Substitutions in a minibinder against FabZ

The target was 3-hydroxyacyl-[acyl-carrier-protein] dehydratase FabZ from Anaeromyxobacter dehalogenans.

Target sequence: MSESAERKSILDVVGIQKLLPHRPPFLLVDRVVEFEAHRRLVALKGVTMNEPFFQGHFPAQPVMPGVLILEALAQAAALLATMSLQPDEVKDKITYLMGIDGARFRRPVVPGDRLELEVEVTKQKGAVWKQTGVARVDGQVVAEAEFMAMLADRER

Starting binder sequence: GLTLLEAFRNSKDPNLAALGRVDWSDPEAVREALRRLPASENGAIGDDELRIRFDPDGRVSVEVTRN

Predicted starting complex, target first:
């Protein structure tokens, strides 16, 4: 399935919406471009001036809030977990975020940036998944964190 | 499934709860809610480390470890 254009979309936003319950304006992953089940995923998010959070953060100097970069990474982590499992394993389940550790912000993220959201599995035991996440712009780390989540029934 | 914002709505920390309920079409409300979060205001660029915990009763805690 290789073509001359590198990093073609493995899953577009229509496919992502079938796997995640998030919707505009806080579905923060546009496409998946790399995926290795139970190991690693890379997703992309275009950061534009029309994001609703730029209205208040800050009108004279747009900077993506750090908590929303963490949210984008958490959504990529949920995709890695969900895409790694068979449909019958994830039926009626969603990922519940349990914690974020070691979150650090290295560079500001601004309109025009293309976030690369890389997540890797570090540990999985039962329904609990631990993953590292690194966000990059132009190959430079802008944020990083470790995530712990649980895949559980939607109606608890 | 849950977004950070949805989890924050039920937080007993009033600053996190306010962020989870902000009207994103209101620039003043957005600015004020984000101003209250030390890590989110500029992303806490540097060596500081942020930890966020979500417990089952809706409590959310944020810790900053300075390096």
């Amino acid at each position: 399935m290789s073509e001359s254009a590198e990093r073609k979309s493995i899953l577009d936003v229509v496919g992502i919406q079938k796997l995640l319950p998030h919707r505009p304006p806080f579905l923060l992953v546009d496409r998946v471009v790399e995926f290795e089940a139970h190991r690693r995923l890379v997703a992309l998010k275009g950061v534009t001036m029309n994001e609703p959070f730029f209205q208040g953060h800050f009108p004279a100097q747009p900077v993506m809030p750090g908590v929303l970069i963490l949210e984008a990474l958490a959504q990529a982590a949920a995709l890695l977990a969900t895409m790694s499992l068979q449909p019958d394993e994830v039926k009626d389940k969603i990922t519940y975020l349990m914690g974020i550790d070691g979150a650090r912000f290295r560079r500001p993220v601004v309109p025009g940036d293309r976030l690369e959201l890389e997540v890797e599995v570090t540990k999985q035991k039962g329904a609990v998944w631990k993953q590292t996440g690194v966000a990059r712009v132009d190959g430079q780390v802008v944020a990083e964190a470790e995530f712990m989540a649980m895949l559980a029934d939607r109606e608890r | 499934g849950l977004t950070l914002l949805e989890a924050f709505r039920n937080s007993k920390d009033p600053n996190l709860a306010a962020l989870g309920r902000v009207d994103w079409s209101d620039p003043e409300a957005v600015r004020e809610a984000l101003r209250r979060l030390p890590a989110s205001e500029n992303g806490a660029i540097g060596d500081d480390e942020l930890r966020i915990r979500f417990d089952p009763d809706g409590r959310v805690s944020v810790e900053v470890t300075r390096n």

All structures and binding outcomes here were computed rather than measured.

Checked in silico, G1→T + L34→I + A39→H + I52→T looked like a downgrade from the starting design, which remained the current lead. The variant could not be placed reliably on the target. Binder L34 had rested against target H57 and P65, and binder I52 against target I100, so disturbed hydrophobic packing was a plausible cause.

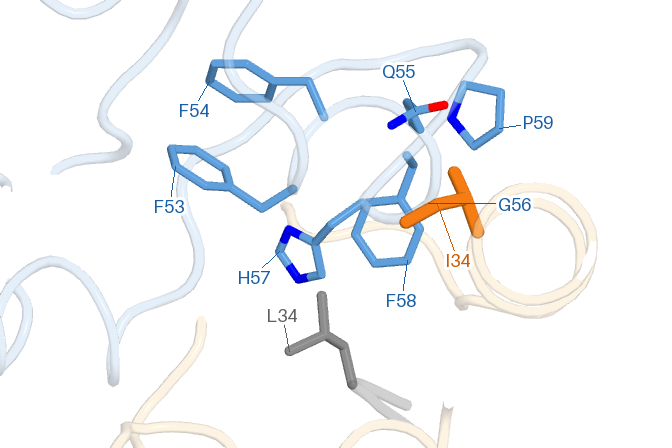
L34→I overlaid on the earlier pose near target G56 and H57, with the old side chain gray, the new one orange and target residues blue. Dashes in these pictures mark polar contacts in a single prediction; the text counts only contacts that most of the models share.

Per the model, E41→L + N42→L greatly enhanced recognition, and this design became the current lead. Binder position 41 traded a backbone hydrogen bond to target H57 for backbone pairing and packing with V67. Position 42, previously unengaged, now lay against target H57 and paired with the G66 backbone. Together, the leucines seemed to seat this loop on a largely nonpolar patch.

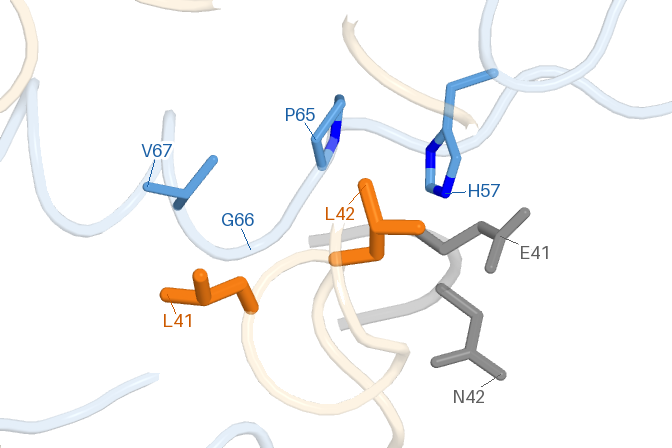
E41→L + N42→L beside target H57, G66 and V67, with the old binder overlaid on the new pose.

The binder carrying L4→R + V22→I + L34→N + R53→Y fell far short of the current lead in predicted binding and had no dependable pose. Binder L4 had nestled among target L70, E71, L97 and I100, a mostly hydrophobic pocket probably ill suited to arginine. The packing of binder L34 and the salt bridge from R53 to target D101 were also at stake.

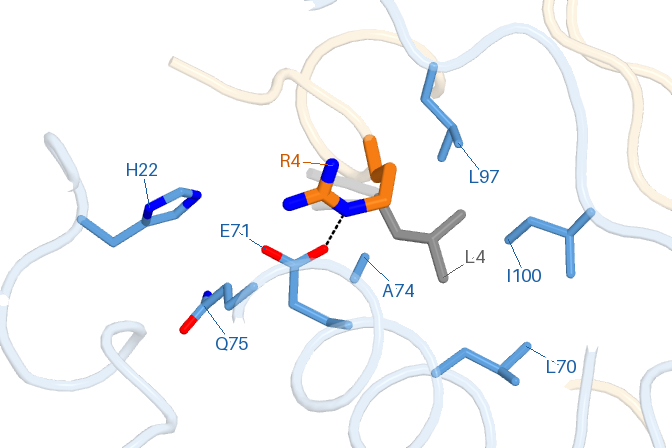
L4→R among target L70, E71, L97 and I100.

After N10→D + L42→N + A44→Q + D48→F, the binder was expected to bind more loosely. Binder N42 kept the leucine's contacts with target H57 and G66, while the other substituted positions stayed marginal or out of contact. The contacts did not explain the decline.

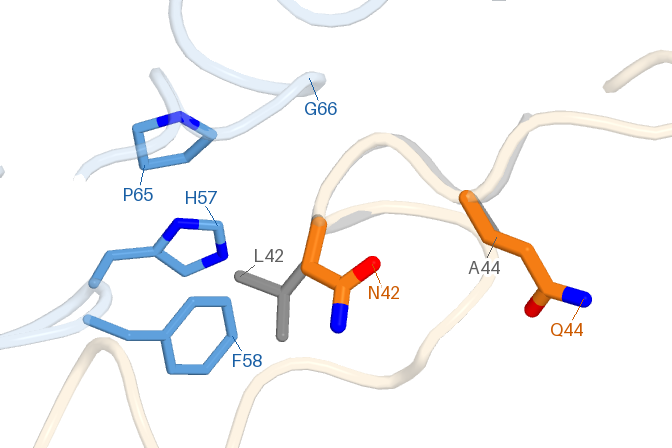
L42→N + A44→Q with target H57, P65 and G66.

My reading of the prediction was that L50→S + F54→G weakened binding severely. Both binder strand positions kept backbone hydrogen bonds, although the one to target G102 disappeared. Position 50 stopped packing against target A103 and F105, and position 54 against L97, M98 and G99. Backbone pairing apparently needed hydrophobic side chains to support it.

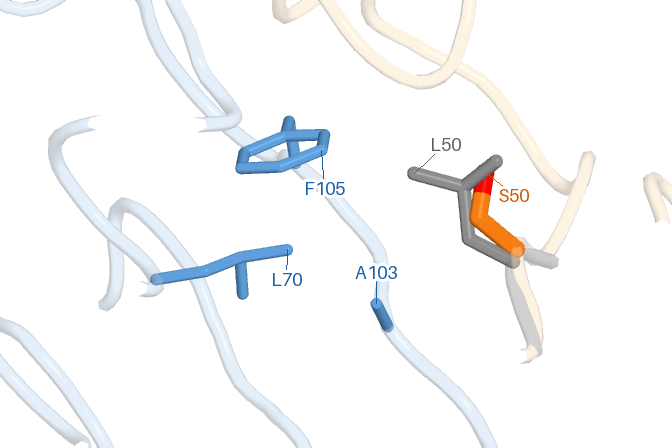
L50→S near target L70, A103 and F105.

Built from the current lead, the E49→H + R53→L variant was modelled as the weaker binder. H49 still touched target G102 and R104 but lacked the salt bridge to R104, and binder L53 could not replace the bridge to target D101. Binder D47 picked up a bridge to R104, seemingly too little to compensate for the strand's lost charge pairs.

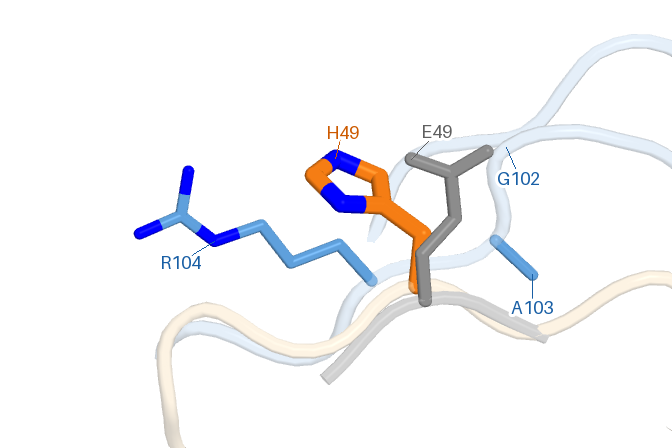
E49→H beside target G102, A103 and R104.

In silico, L2→F + L4→Y + E6→D + L41→R looked like a major downgrade. Binder position 2 let go of target T95 and Y96 and bonded to H22 instead, while R41 lost both backbone pairing and packing with target V67. Binder Y4 kept its pocket contacts and added a hydrogen bond to the V67 backbone. The losses may have outweighed that gain, or the ring may have crowded the pocket.

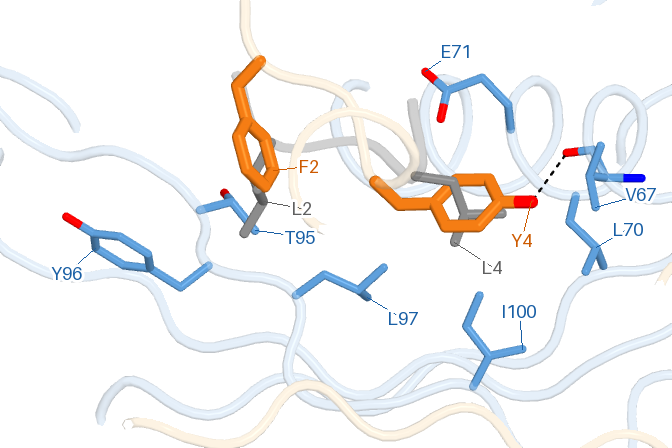
L4→Y + L2→F with target V67, E71, T95 and Y96.

According to the model, E6→D + A44→E probably left recognition intact, and neither substitution was kept. The shorter D6 lost a glancing contact with target H22, and binder E44 only grazed target F105, as alanine had. Binder L4 also lost contact with target L70, at no evident cost.

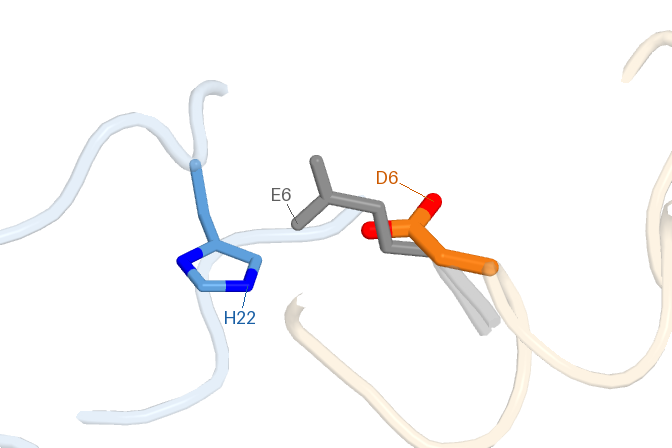
E6→D near target H22.

With G1→S + E49→D, the binder roughly matched the current lead in predicted binding and did not replace it. Its first residue remained peripheral. Binder D49 preserved the salt bridge to target R104, suggesting that charge mattered more there than side-chain length.

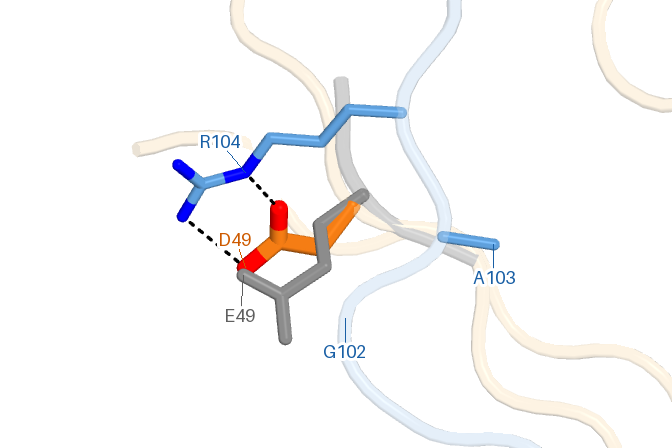
E49→D beside target G102, A103 and R104.

After L2→A + E6→Y + L41→V + I52→R, predicted binding was much looser, and no trustworthy pose emerged. Binder L2, L41 and I52 had each combined backbone pairing with packing, against target Y96, V67 and I100 respectively. Trimming the leucines and putting a charge beside I100 could have loosened several anchors at once.

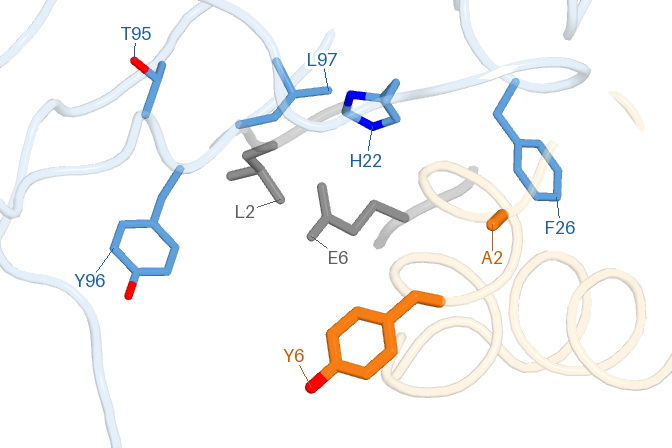
L2→A + E6→Y overlaid on the earlier pose near target H22, T95 and Y96.

I took from the model that A7→P + N10→E + I45→V + D48→A weakened binding. Binder I45 had stretched along target F105 through P108, whereas valine reached only R106 and R107. Binder P7 made no steady contact, but proline could have distorted the first helix, so the shorter valine was not the only suspect.

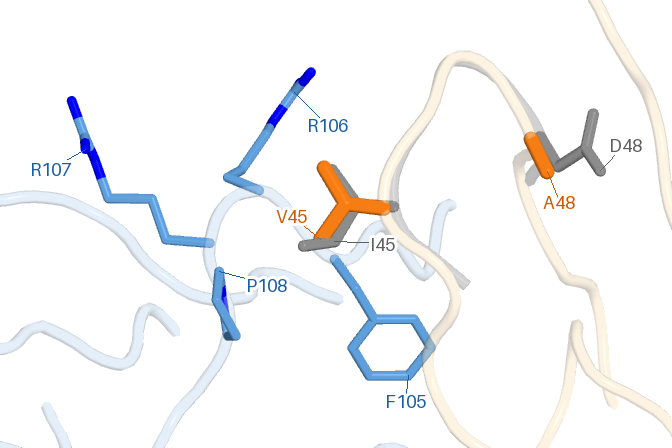
I45→V + D48→A with target F105 through P108.

The L5→K + I52→S variant came out as a far weaker binder in the prediction, without a reliable placement. Binder L5 had packed against target F26, L68 and E71, and binder I52 against target I100. Lysine might have suited E71, but hardly its hydrophobic neighbours, and serine offered little to cover I100.

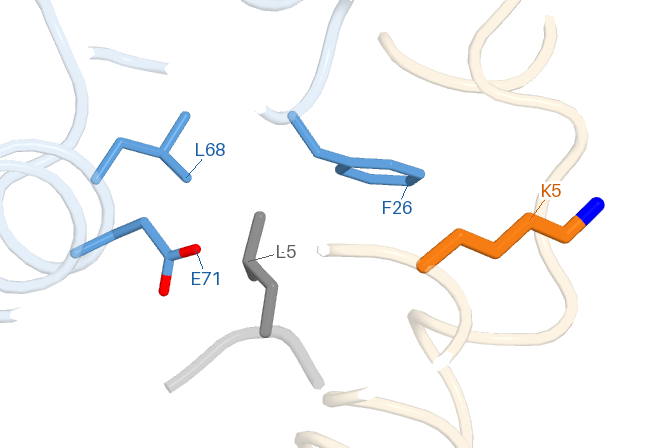
L5→K overlaid on the earlier pose near target F26, L68 and E71.

Checked computationally, E6→D + A7→R + R31→N + L50→I looked like a large upgrade and became the current lead. Binder D6 now hydrogen-bonded to target H22, and position 7, previously free, reached the backbone of target L97. Where binder R31 had simply leaned on target G56, asparagine bonded to the P52 and G56 backbones and also touched F53. Binder I50 kept its strand pairing and contact with target F105, and binder L2 gained backbone pairing with target L97. The new hydrogen bonds plausibly contributed, but no substitution was isolated, and D6 had made no such bond in earlier designs.

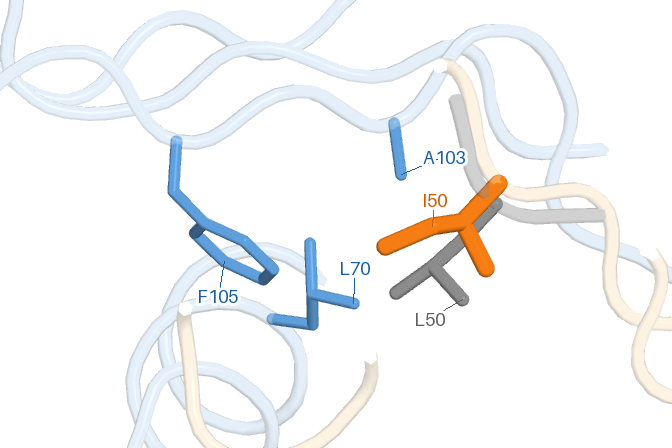
L50→I near target L70, A103 and F105.

Per the model, W24→F + A44→E probably enhanced recognition, and both were carried into the current lead. Binder F24 met target P25, F26 and L68 just as tryptophan had, and binder E44 still only brushed target F105. Binder L5 regained a contact with target L68 that the preceding design had lost. The smaller ring may have fitted better, though the contacts offered little explanation.

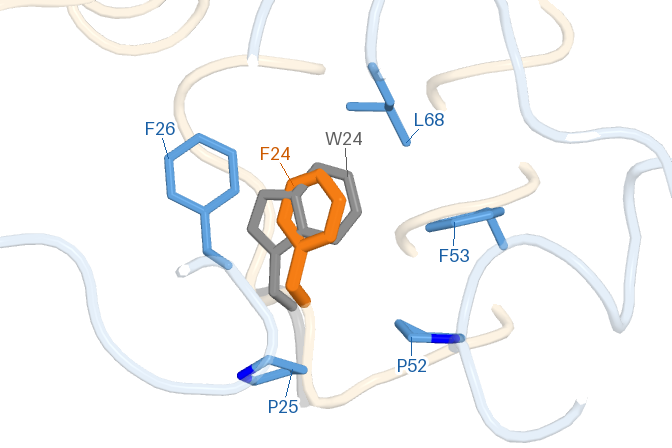
W24→F among target P25, F26 and L68.

The binder carrying L2→F + S11→A was about level with the current lead in computed binding and was not adopted. Like leucine, F2 lay against target I94 and Y96 and paired with the T95 and L97 backbones, while position 11 stayed clear of the target. In this background, either large hydrophobic residue seemed to serve at position 2.

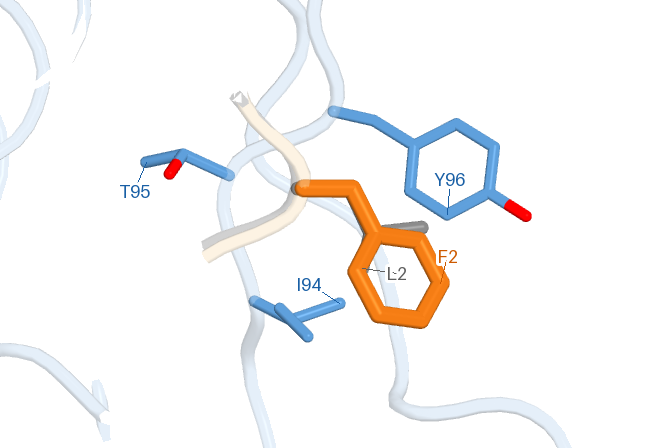
L2→F beside target I94, T95 and Y96.

After L42→N + I45→V, the binder was predicted to hold less tightly. N42 again preserved the contacts with target H57 and G66, while binder V45 again failed to reach target F105. Each substitution had appeared in an earlier unfavorable design, consistent with this loop needing hydrophobic bulk, but neither was tested alone.

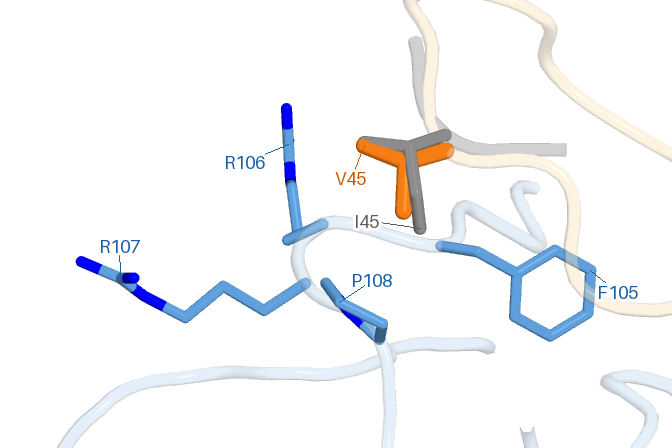
I45→V alongside target F105 through P108.

My reading of the model was that P27→R + L34→F weakened binding sharply. Binder R27 kept contact with target Q55 but lost P52, and binder F34 added target F53 to its contact with P65. Binder F24 shifted from target L68 toward P52, F53 and Q55, and binder N31 lost its bond to the P52 backbone. The larger side chains may have unsettled the fit of the third helix despite making new contacts.

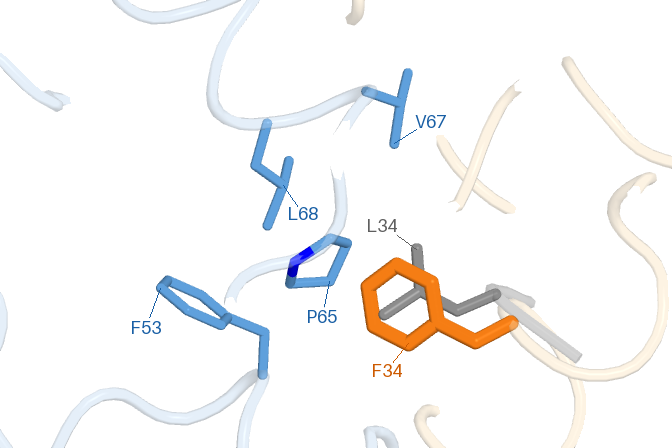
L34→F among target F53, P65, V67 and L68.

Made from the current lead, the R7→V + I50→L variant was the weaker binder in the prediction. Valine could not reproduce arginine's hydrogen bond to the backbone of target L97, and binder L2 lost its pairing with target T95 and L97 and its packing against Y96. Binder L50 kept its backbone bonds but missed target F105, which leucine had reached in earlier designs. R7 may have helped secure the binder's N-terminus, though either substitution could have contributed.

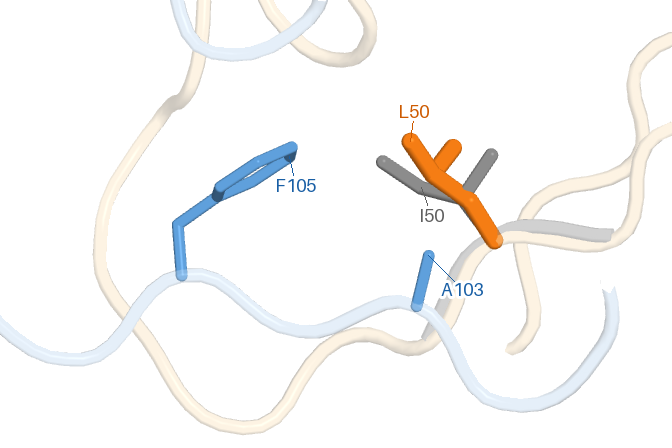
I50→L beside target A103 and F105.

The best design overall carried E6→D + A7→R + W24→F + R31→N + E41→L + N42→L + A44→E + L50→I. It was predicted to bind far better than the start, with a confidently modelled interface.

Final binder sequence: GLTLLDRFRNSKDPNLAALGRVDFSDPEAVNEALRRLPASLLGEIGDDEIRIRFDPDGRVSVEVTRN

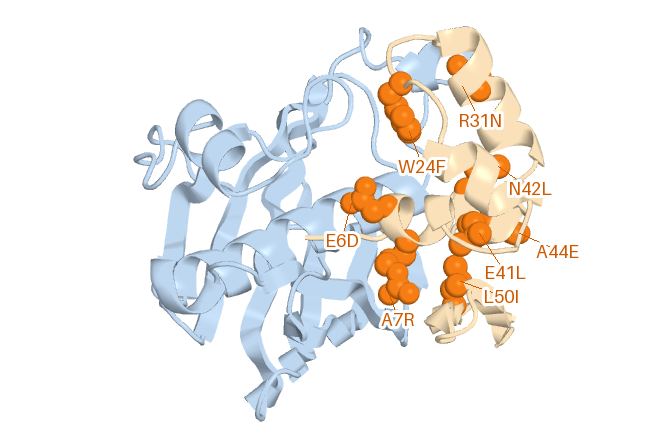
The final complex, with the target pale blue, the binder pale orange and side chains that differ from the start as orange spheres.

The predictions favored a binder strand paired with the target backbone between M98 and A103 and supported by hydrophobic side chains: binder I50 against target F105, I52 against I100, and F54 against L97 and M98. Between these, they favored an acid of either length at binder position 49 for target R104, and the arginines at 51 and 53 stayed paired with target D101. In the preceding binder loop, the preferred residues were leucines at 41 and 42, by target H57, G66 and V67, and isoleucine at 45, along target F105 through P108.

At the binder's N-terminus, the favored pattern was a large hydrophobic residue at 2, leucines at 4 and 5 around target E71, and polar T3, D6 and R7 for hydrogen bonds to target H22, E71 and the L97 backbone. Binder F24 covered target P25, F26 and L68, while P27, N31 and L34 fitted the target surface around P52, G56 and P65. Binder positions 1, 11 and 44 appeared tolerant of some change.

Because substitutions always came in groups, these preferences remained inferences. The predictions argued against shrinking the aliphatic anchors or F54, making them polar or charged, removing the strand's salt bridges, putting proline in the first helix, and enlarging binder positions 27 and 34 together.